# Mutating a minibinder against D-ribose pyranase

A tyrosine, set next to a proline in a surface loop, is the most distinctive residue of this site on D-ribose pyranase from *Bacillus licheniformis*. Around it lie small nonpolar side chains and several polar and charged ones. A 94-residue minibinder was modelled against this surface. Every structure here is a prediction, and every statement about binding was inferred from those predictions without measurement.

Target sequence: MKKHGILNSHIAKLLADLGHTDTIVIADAGLPVPPGVPKIDLALTLGTPGFREVTKLIADEMVVEKVTAAQEIESVNPGQAAFLKAEFSNQKIDYIPHEAFKKATSQAKAVIRTGEATPYANCILHAGVIF

Starting binder sequence: SNPPVLTEKEQVEVYIVANELKENVEKRGGVDEKEVKEYAKKFAKIPKNIKTEKDAEIALLATLYFIGEDENPELGKLMKKHLRKELKKVLEQN

At the start, the binder's first helix laid Gln11, Val12, Tyr15 and Ile16 across target Ala29, Leu46 and the loop from Ala117 to Pro119. From its third helix, Ile58 and Leu61 met target Val76, while Tyr65 lay against the loop tyrosine, target Tyr120. Each design was compared with the best one so far, called the reference.

## Lysine in place of Gln11, alanine in place of Leu61

The design with Lys11 and Ala61 ranked far lower than the starting binder. Gln11 had rested on target Thr118 and Pro119, and Leu61 on target Val76. No reliable complex was predicted for the mutant. Shortening the leucine may have removed useful nonpolar contact, but the two mutations could not be judged separately.

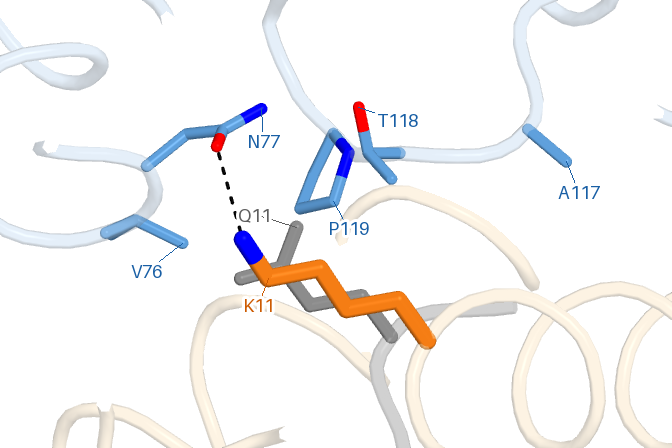
Lysine (orange) in place of binder Gln11 (gray), with target Asn77, Thr118, Pro119 and their neighbours in blue. Here and below, any dashes link polar atoms that lie close in one sampled model; only those that persist from model to model count as bonds in the text.

## Phenylalanine in place of Tyr15, tyrosine in place of Glu71

Phe15 and Tyr71 together made a better predicted binder, which became the reference. Phe15 kept the tyrosine's contacts with target Ala29, Leu46 and Ala117, a nonpolar patch that plausibly has little use for a hydroxyl. In the loop after the third helix, Tyr71 gave up the glutamate's salt bridge to target Lys102 and found no lasting partner. Elsewhere, binder Gln11 gained a hydrogen bond to target Asn77, and binder Phe66 lost touch with target Ala117. These contacts did not reveal which mutation helped.

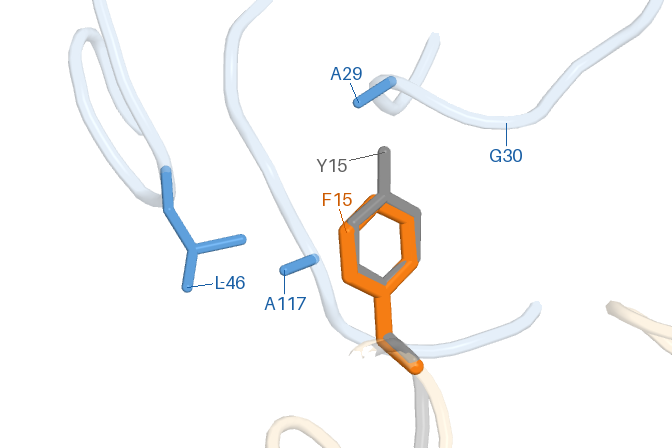
Phenylalanine in place of binder Tyr15, beside target Ala29, Gly30, Leu46 and Ala117.

## Isoleucine in place of Leu61, tryptophan in place of Asp70

With Ile61 and Trp70, the modelled interaction got much weaker. Ile61 still met target Val76 and also reached Tyr120. Trp70, in the binder loop, lay against target Leu31 and Pro32, whereas the aspartate had formed a salt bridge with target Lys102. The added nonpolar contact may have been poor compensation for that charge pair, though a β-branched isoleucine could also have suited the helix less well.

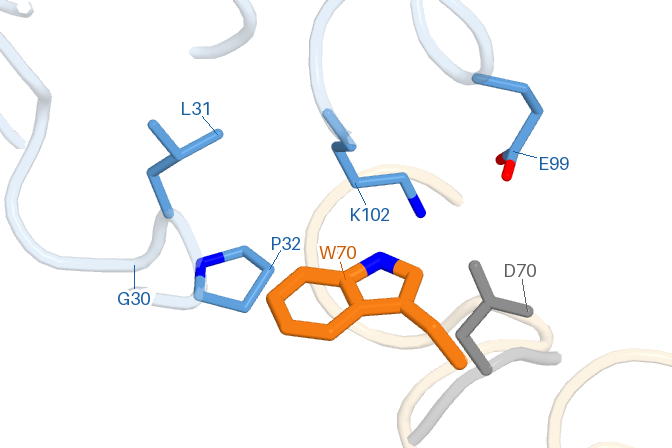
Tryptophan in place of binder Asp70, with target Leu31, Pro32, Glu99 and Lys102.

## Isoleucine in place of Val12, asparagine in place of Ala62

Introducing Ile12 and Asn62 left the ranking about the same, and the reference was kept. Val12 had sat against target Ala117, while the larger isoleucine only grazed Leu46, Ala117 and Thr118. On the third helix, Asn62 pressed against target Val76 and Pro119, which alanine had scarcely reached. The changes may have offset each other, or both may have mattered little.

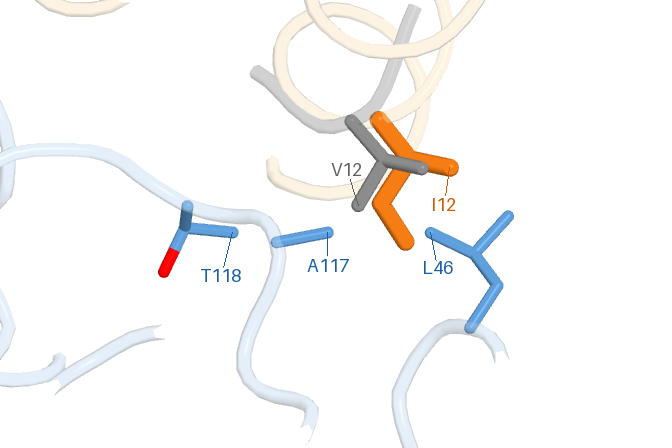
Isoleucine in place of binder Val12, near target Leu46, Ala117 and Thr118.

## Tryptophan in place of Gln11, methionine in place of Phe15

Trp11 and Met15, both in the first helix, were expected to reduce affinity greatly. Tryptophan covered target Val76, Thr118 and Pro119 but lacked the glutamine's hydrogen bond to Asn77. Methionine touched the same patch as phenylalanine, yet binder Val12 and Ile16 lost their respective contacts with target Ala117 and Leu46. A bulky indole, or a flexible chain replacing a flat ring, may have unsettled the seating of this helix.

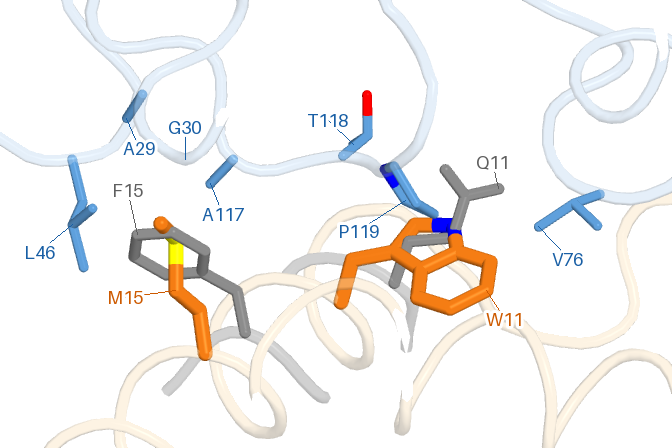
Tryptophan and methionine in place of binder Gln11 and Phe15, with target Ala29, Leu46, Val76 and Ala117 to Pro119.

## Lysine, tyrosine, aspartate and glutamate in place of Gln11, Phe15, Leu61 and Tyr71

Combining Lys11, Tyr15, Asp61 and Glu71 gave a far poorer predicted binder. It could not be placed on the target with confidence, so its contacts were unknown. Tyr15 and Glu71 undid the earlier gain, and Lys11 replaced the glutamine bonded to target Asn77. Asp61 put a charge where leucine had covered target Val76, probably an unfavorable exchange because a valine cannot repay a carboxylate for shedding water.

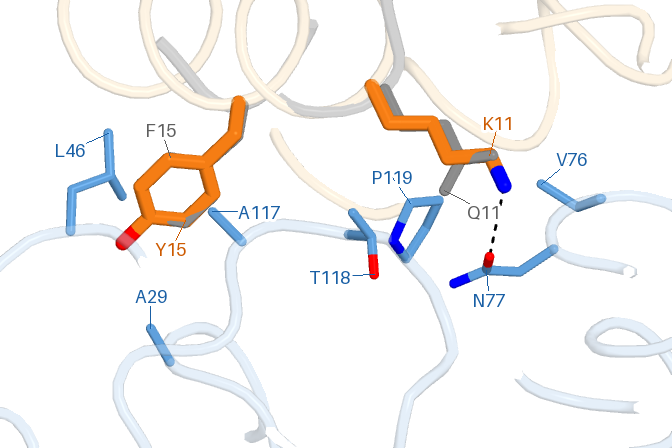
Lysine and tyrosine in place of binder Gln11 and Phe15, with target Ala29, Leu46, Asn77 and Ala117 to Pro119.

## Serine in place of both Pro4 and Tyr65

The design carrying Ser4 and Ser65 ranked slightly lower. Near the binder's amino terminus, Ser4 met target Pro78 as proline had. Tyr65 had hydrogen-bonded to target Asp28 and Asn122 while nestling among Asp28, His98, Pro119 and Tyr120. Serine retained only Pro119 and Tyr120, but it bonded to the Tyr120 backbone, and the backbone of binder Leu61 also bonded to that target residue. These replacements may explain why losing so well-connected a ring cost so little.

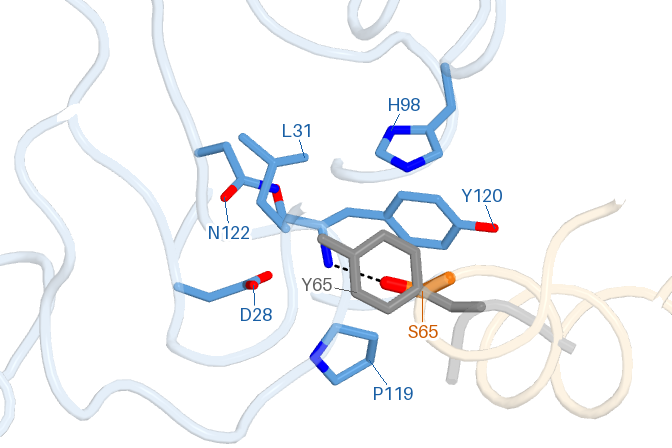
Serine in place of binder Tyr65, among target Asp28, His98, Pro119, Tyr120 and Asn122.

## Lysine in place of Glu8, asparagine in place of Ala62

Lys8 with Asn62 was expected neither to help nor to hurt, and the pair was not carried forward. Glu8, in the first helix, had lain near the like charge of target Glu116. Lysine removed that pairing but merely brushed target Thr118. Asn62 again met target Val76 and Pro119. Relieving the apparent repulsion thus brought no net gain in this combination.

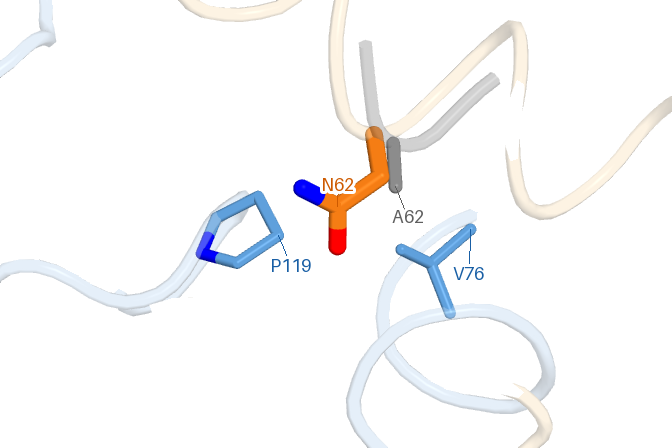
Asparagine in place of binder Ala62, with target Val76 and Pro119.

## Threonine in place of Glu8, tyrosine in place of Asp70

Thr8 and Tyr70 made the modelled interaction much weaker. Threonine, like lysine before it, only skimmed target Thr118. Tyr70 leaned on target Glu99 and Lys102 but could not replace the aspartate's salt bridge. Two different aromatics at position 70 had now accompanied large losses, suggesting that the bridge was valuable despite the nearby negative charge of target Glu99.

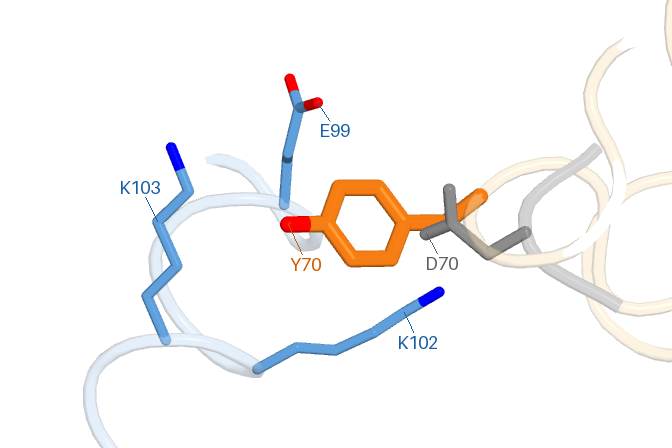
Tyrosine in place of binder Asp70, beside target Glu99, Lys102 and Lys103.

## Glutamate in place of Pro3, alanine in place of Pro47

A poorer predicted binder resulted from Glu3 and Ala47. Neither loop position made persistent contact with the target, before or after. Binder Gln11 shifted its hydrogen bond from target Asn77 to the Val76 backbone, but that had also happened in designs of unchanged rank. The contacts did not explain the loss, although the prolines may have usefully stiffened the binder's loops.

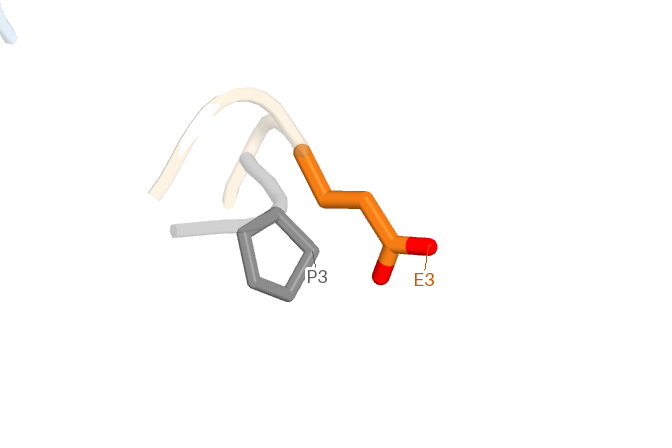
Glutamate in place of binder Pro3, with no target residue near enough to draw.

## Serine, valine, lysine and glutamate in place of Pro3, Thr63, Glu69 and Tyr71

The combination of Ser3, Val63, Lys69 and Glu71 ranked far lower. None of the replaced residues had held a steady contact with the target, and the mutant gave no trustworthy bound structure. Position 63 lies in the third helix and the others in loops, so an effect on the binder's own shape was possible, but the cause remained unclear.

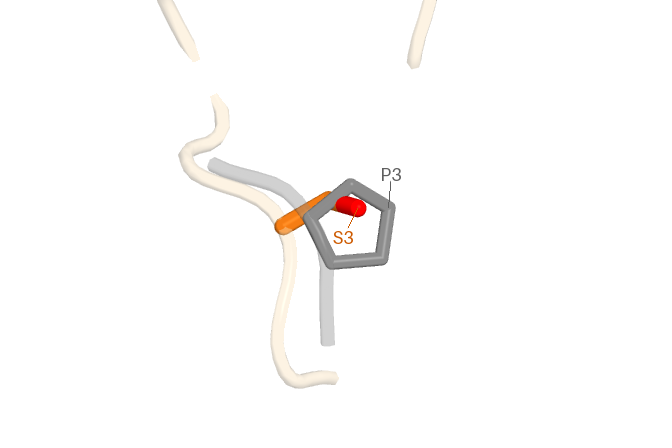
Serine in place of binder Pro3, with the old binder overlaid on the new pose and no target residue near enough to draw.

## Lysine in place of Gln11, glutamate in place of Tyr71

Pairing Lys11 with Glu71 was expected to reduce affinity. Lysine preserved the hydrogen bond to target Asn77 and lay along Asn77, Thr118 and Pro119. Glu71 recovered its salt bridge to target Lys102, while binder Tyr65 lost its packing against target Asp28 and bonded to the Tyr120 backbone. The local contacts looked favorable and gave no clear reason for the decline: an extra salt bridge did not guarantee a higher rank.

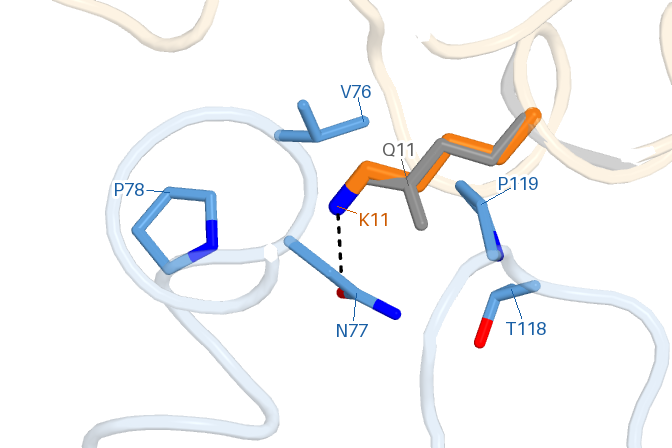
Lysine in place of binder Gln11, near target Val76, Asn77, Pro78, Thr118 and Pro119.

## Valine in place of Phe15, asparagine in place of Tyr65

With Val15 and Asn65, the design was a far poorer predicted binder. Phe15 had covered target Ala29, Leu46 and Ala117, and Tyr65 had reached target Asp28 and Asn122. No dependable binding arrangement emerged without them. Shrinking an aromatic residue on each contacting helix probably removed too much complementary surface at once.

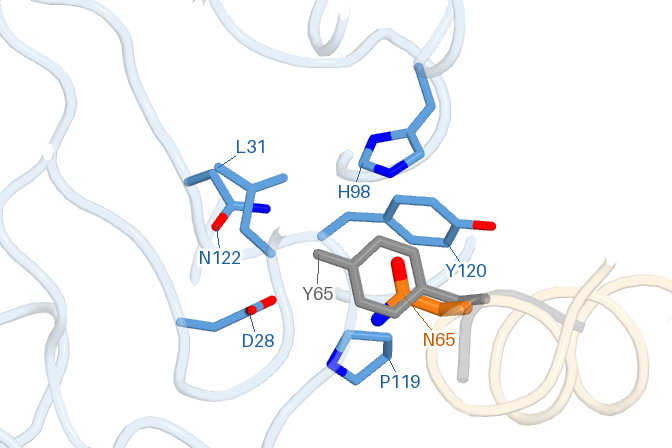
Asparagine in place of binder Tyr65, with target Asp28, His98, Pro119, Tyr120 and Asn122.

## Methionine in place of Phe15, serine in place of Ile58

Met15 and Ser58 were expected to hurt severely. Ile58, in the third helix, had rested against target Ser75 and Val76, and a small polar serine would cover them poorly. The mutant's position on the target was too uncertain to confirm this. Methionine at position 15 had also appeared in an earlier large loss, so either mutation could have contributed.

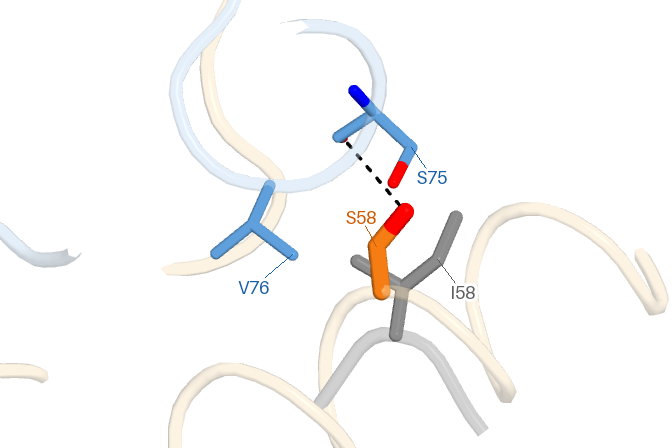
Serine in place of binder Ile58, beside target Ser75 and Val76.

## Glutamate, lysine, tryptophan and serine in place of Pro4, Gln11, Phe66 and Glu69

The modelled interaction got stronger with Glu4, Lys11, Trp66 and Ser69, and all four entered the reference. In the third helix, Phe66 had touched target Thr118 and Pro119, and the broader tryptophan added Asp28, Gly30 and Ala117. Ser69 removed a negative charge near target Glu99 and made only glancing contact with Glu99 and Lys102. Glu4 stayed against target Pro78, and Lys11 kept the hydrogen bond to target Asn77. The wider aromatic contact was a plausible source of the gain, but no design isolated it.

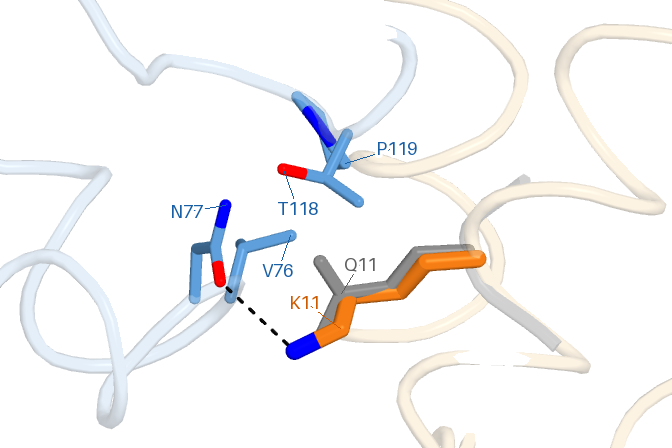
Lysine in place of binder Gln11, with target Val76, Asn77, Thr118 and Pro119.

## Tyrosine in place of Glu8, glutamate in place of Ser69

Adding Tyr8 and restoring Glu69 gave a design that ranked slightly higher and became the reference. Tyrosine settled against target Thr118, exchanging a likely repulsion from target Glu116 for direct packing. Glu69 again approached the like charge of target Glu99, and binder Lys11 lost its hydrogen bond to target Asn77. The new ring contact may have narrowly outweighed these changes.

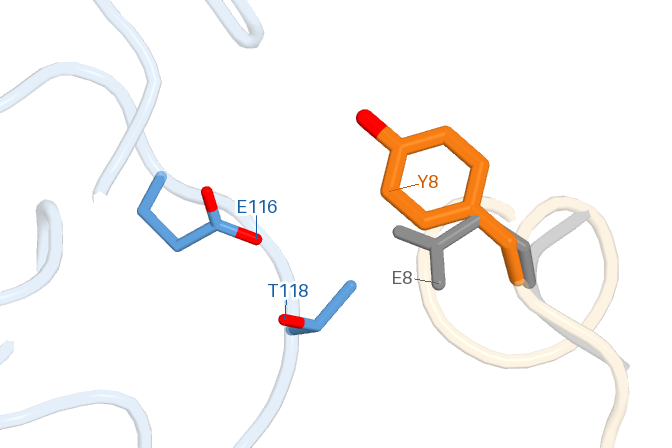
Tyrosine in place of binder Glu8, near target Glu116 and Thr118.

## The final design and what the target wants

This last reference was the best design overall and ranked far higher than the start, with a confidently predicted interface. It differed from the starting binder in carrying Glu4, Tyr8, Lys11, Phe15, Trp66 and Tyr71.

Final binder sequence: SNPEVLTYKEKVEVFIVANELKENVEKRGGVDEKEVKEYAKKFAKIPKNIKTEKDAEIALLATLYWIGEDYNPELGKLMKKHLRKELKKVLEQN

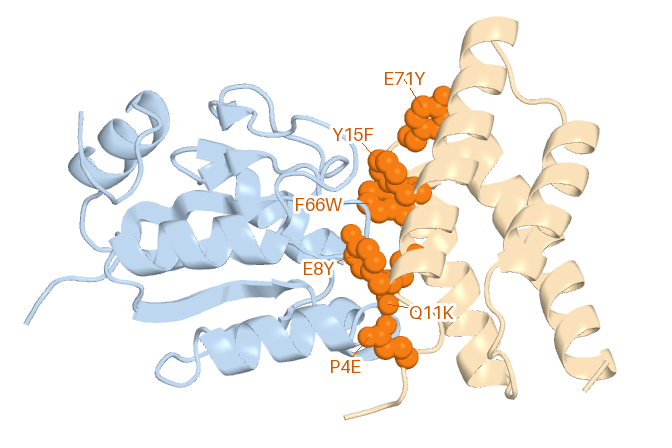
The final complex, with the target pale blue, the binder pale orange and side chains that differ from the start as orange spheres.

Because mutations always came in groups, the preferences of single positions are inferences. The predictions favored two helices bringing aromatic side chains around the target loop from Ala117 to Tyr120. On the first helix, this meant phenylalanine at 15 for the nonpolar patch at target Ala29 and Leu46, supported by Val12 and Ile16, and perhaps tyrosine at 8. Position 11 accommodated a long, polar-tipped glutamine or lysine beside target Asn77, although lysine's results depended on the accompanying mutations.

On the third helix, the predictions favored tryptophan at 66, with Ile58 and Leu61 covering target Val76. They mildly preferred tyrosine over serine at 65, where it bonded to target Asp28 and Asn122. In the following loop, they favored aspartate at 70 opposite target Lys102 and, for reasons the contacts did not show, tyrosine over glutamate at 71.

The changes to avoid were those that recurred in the largest predicted losses: a nonaromatic residue at binder position 15, replacement of Leu61, and an aromatic ring in place of Asp70.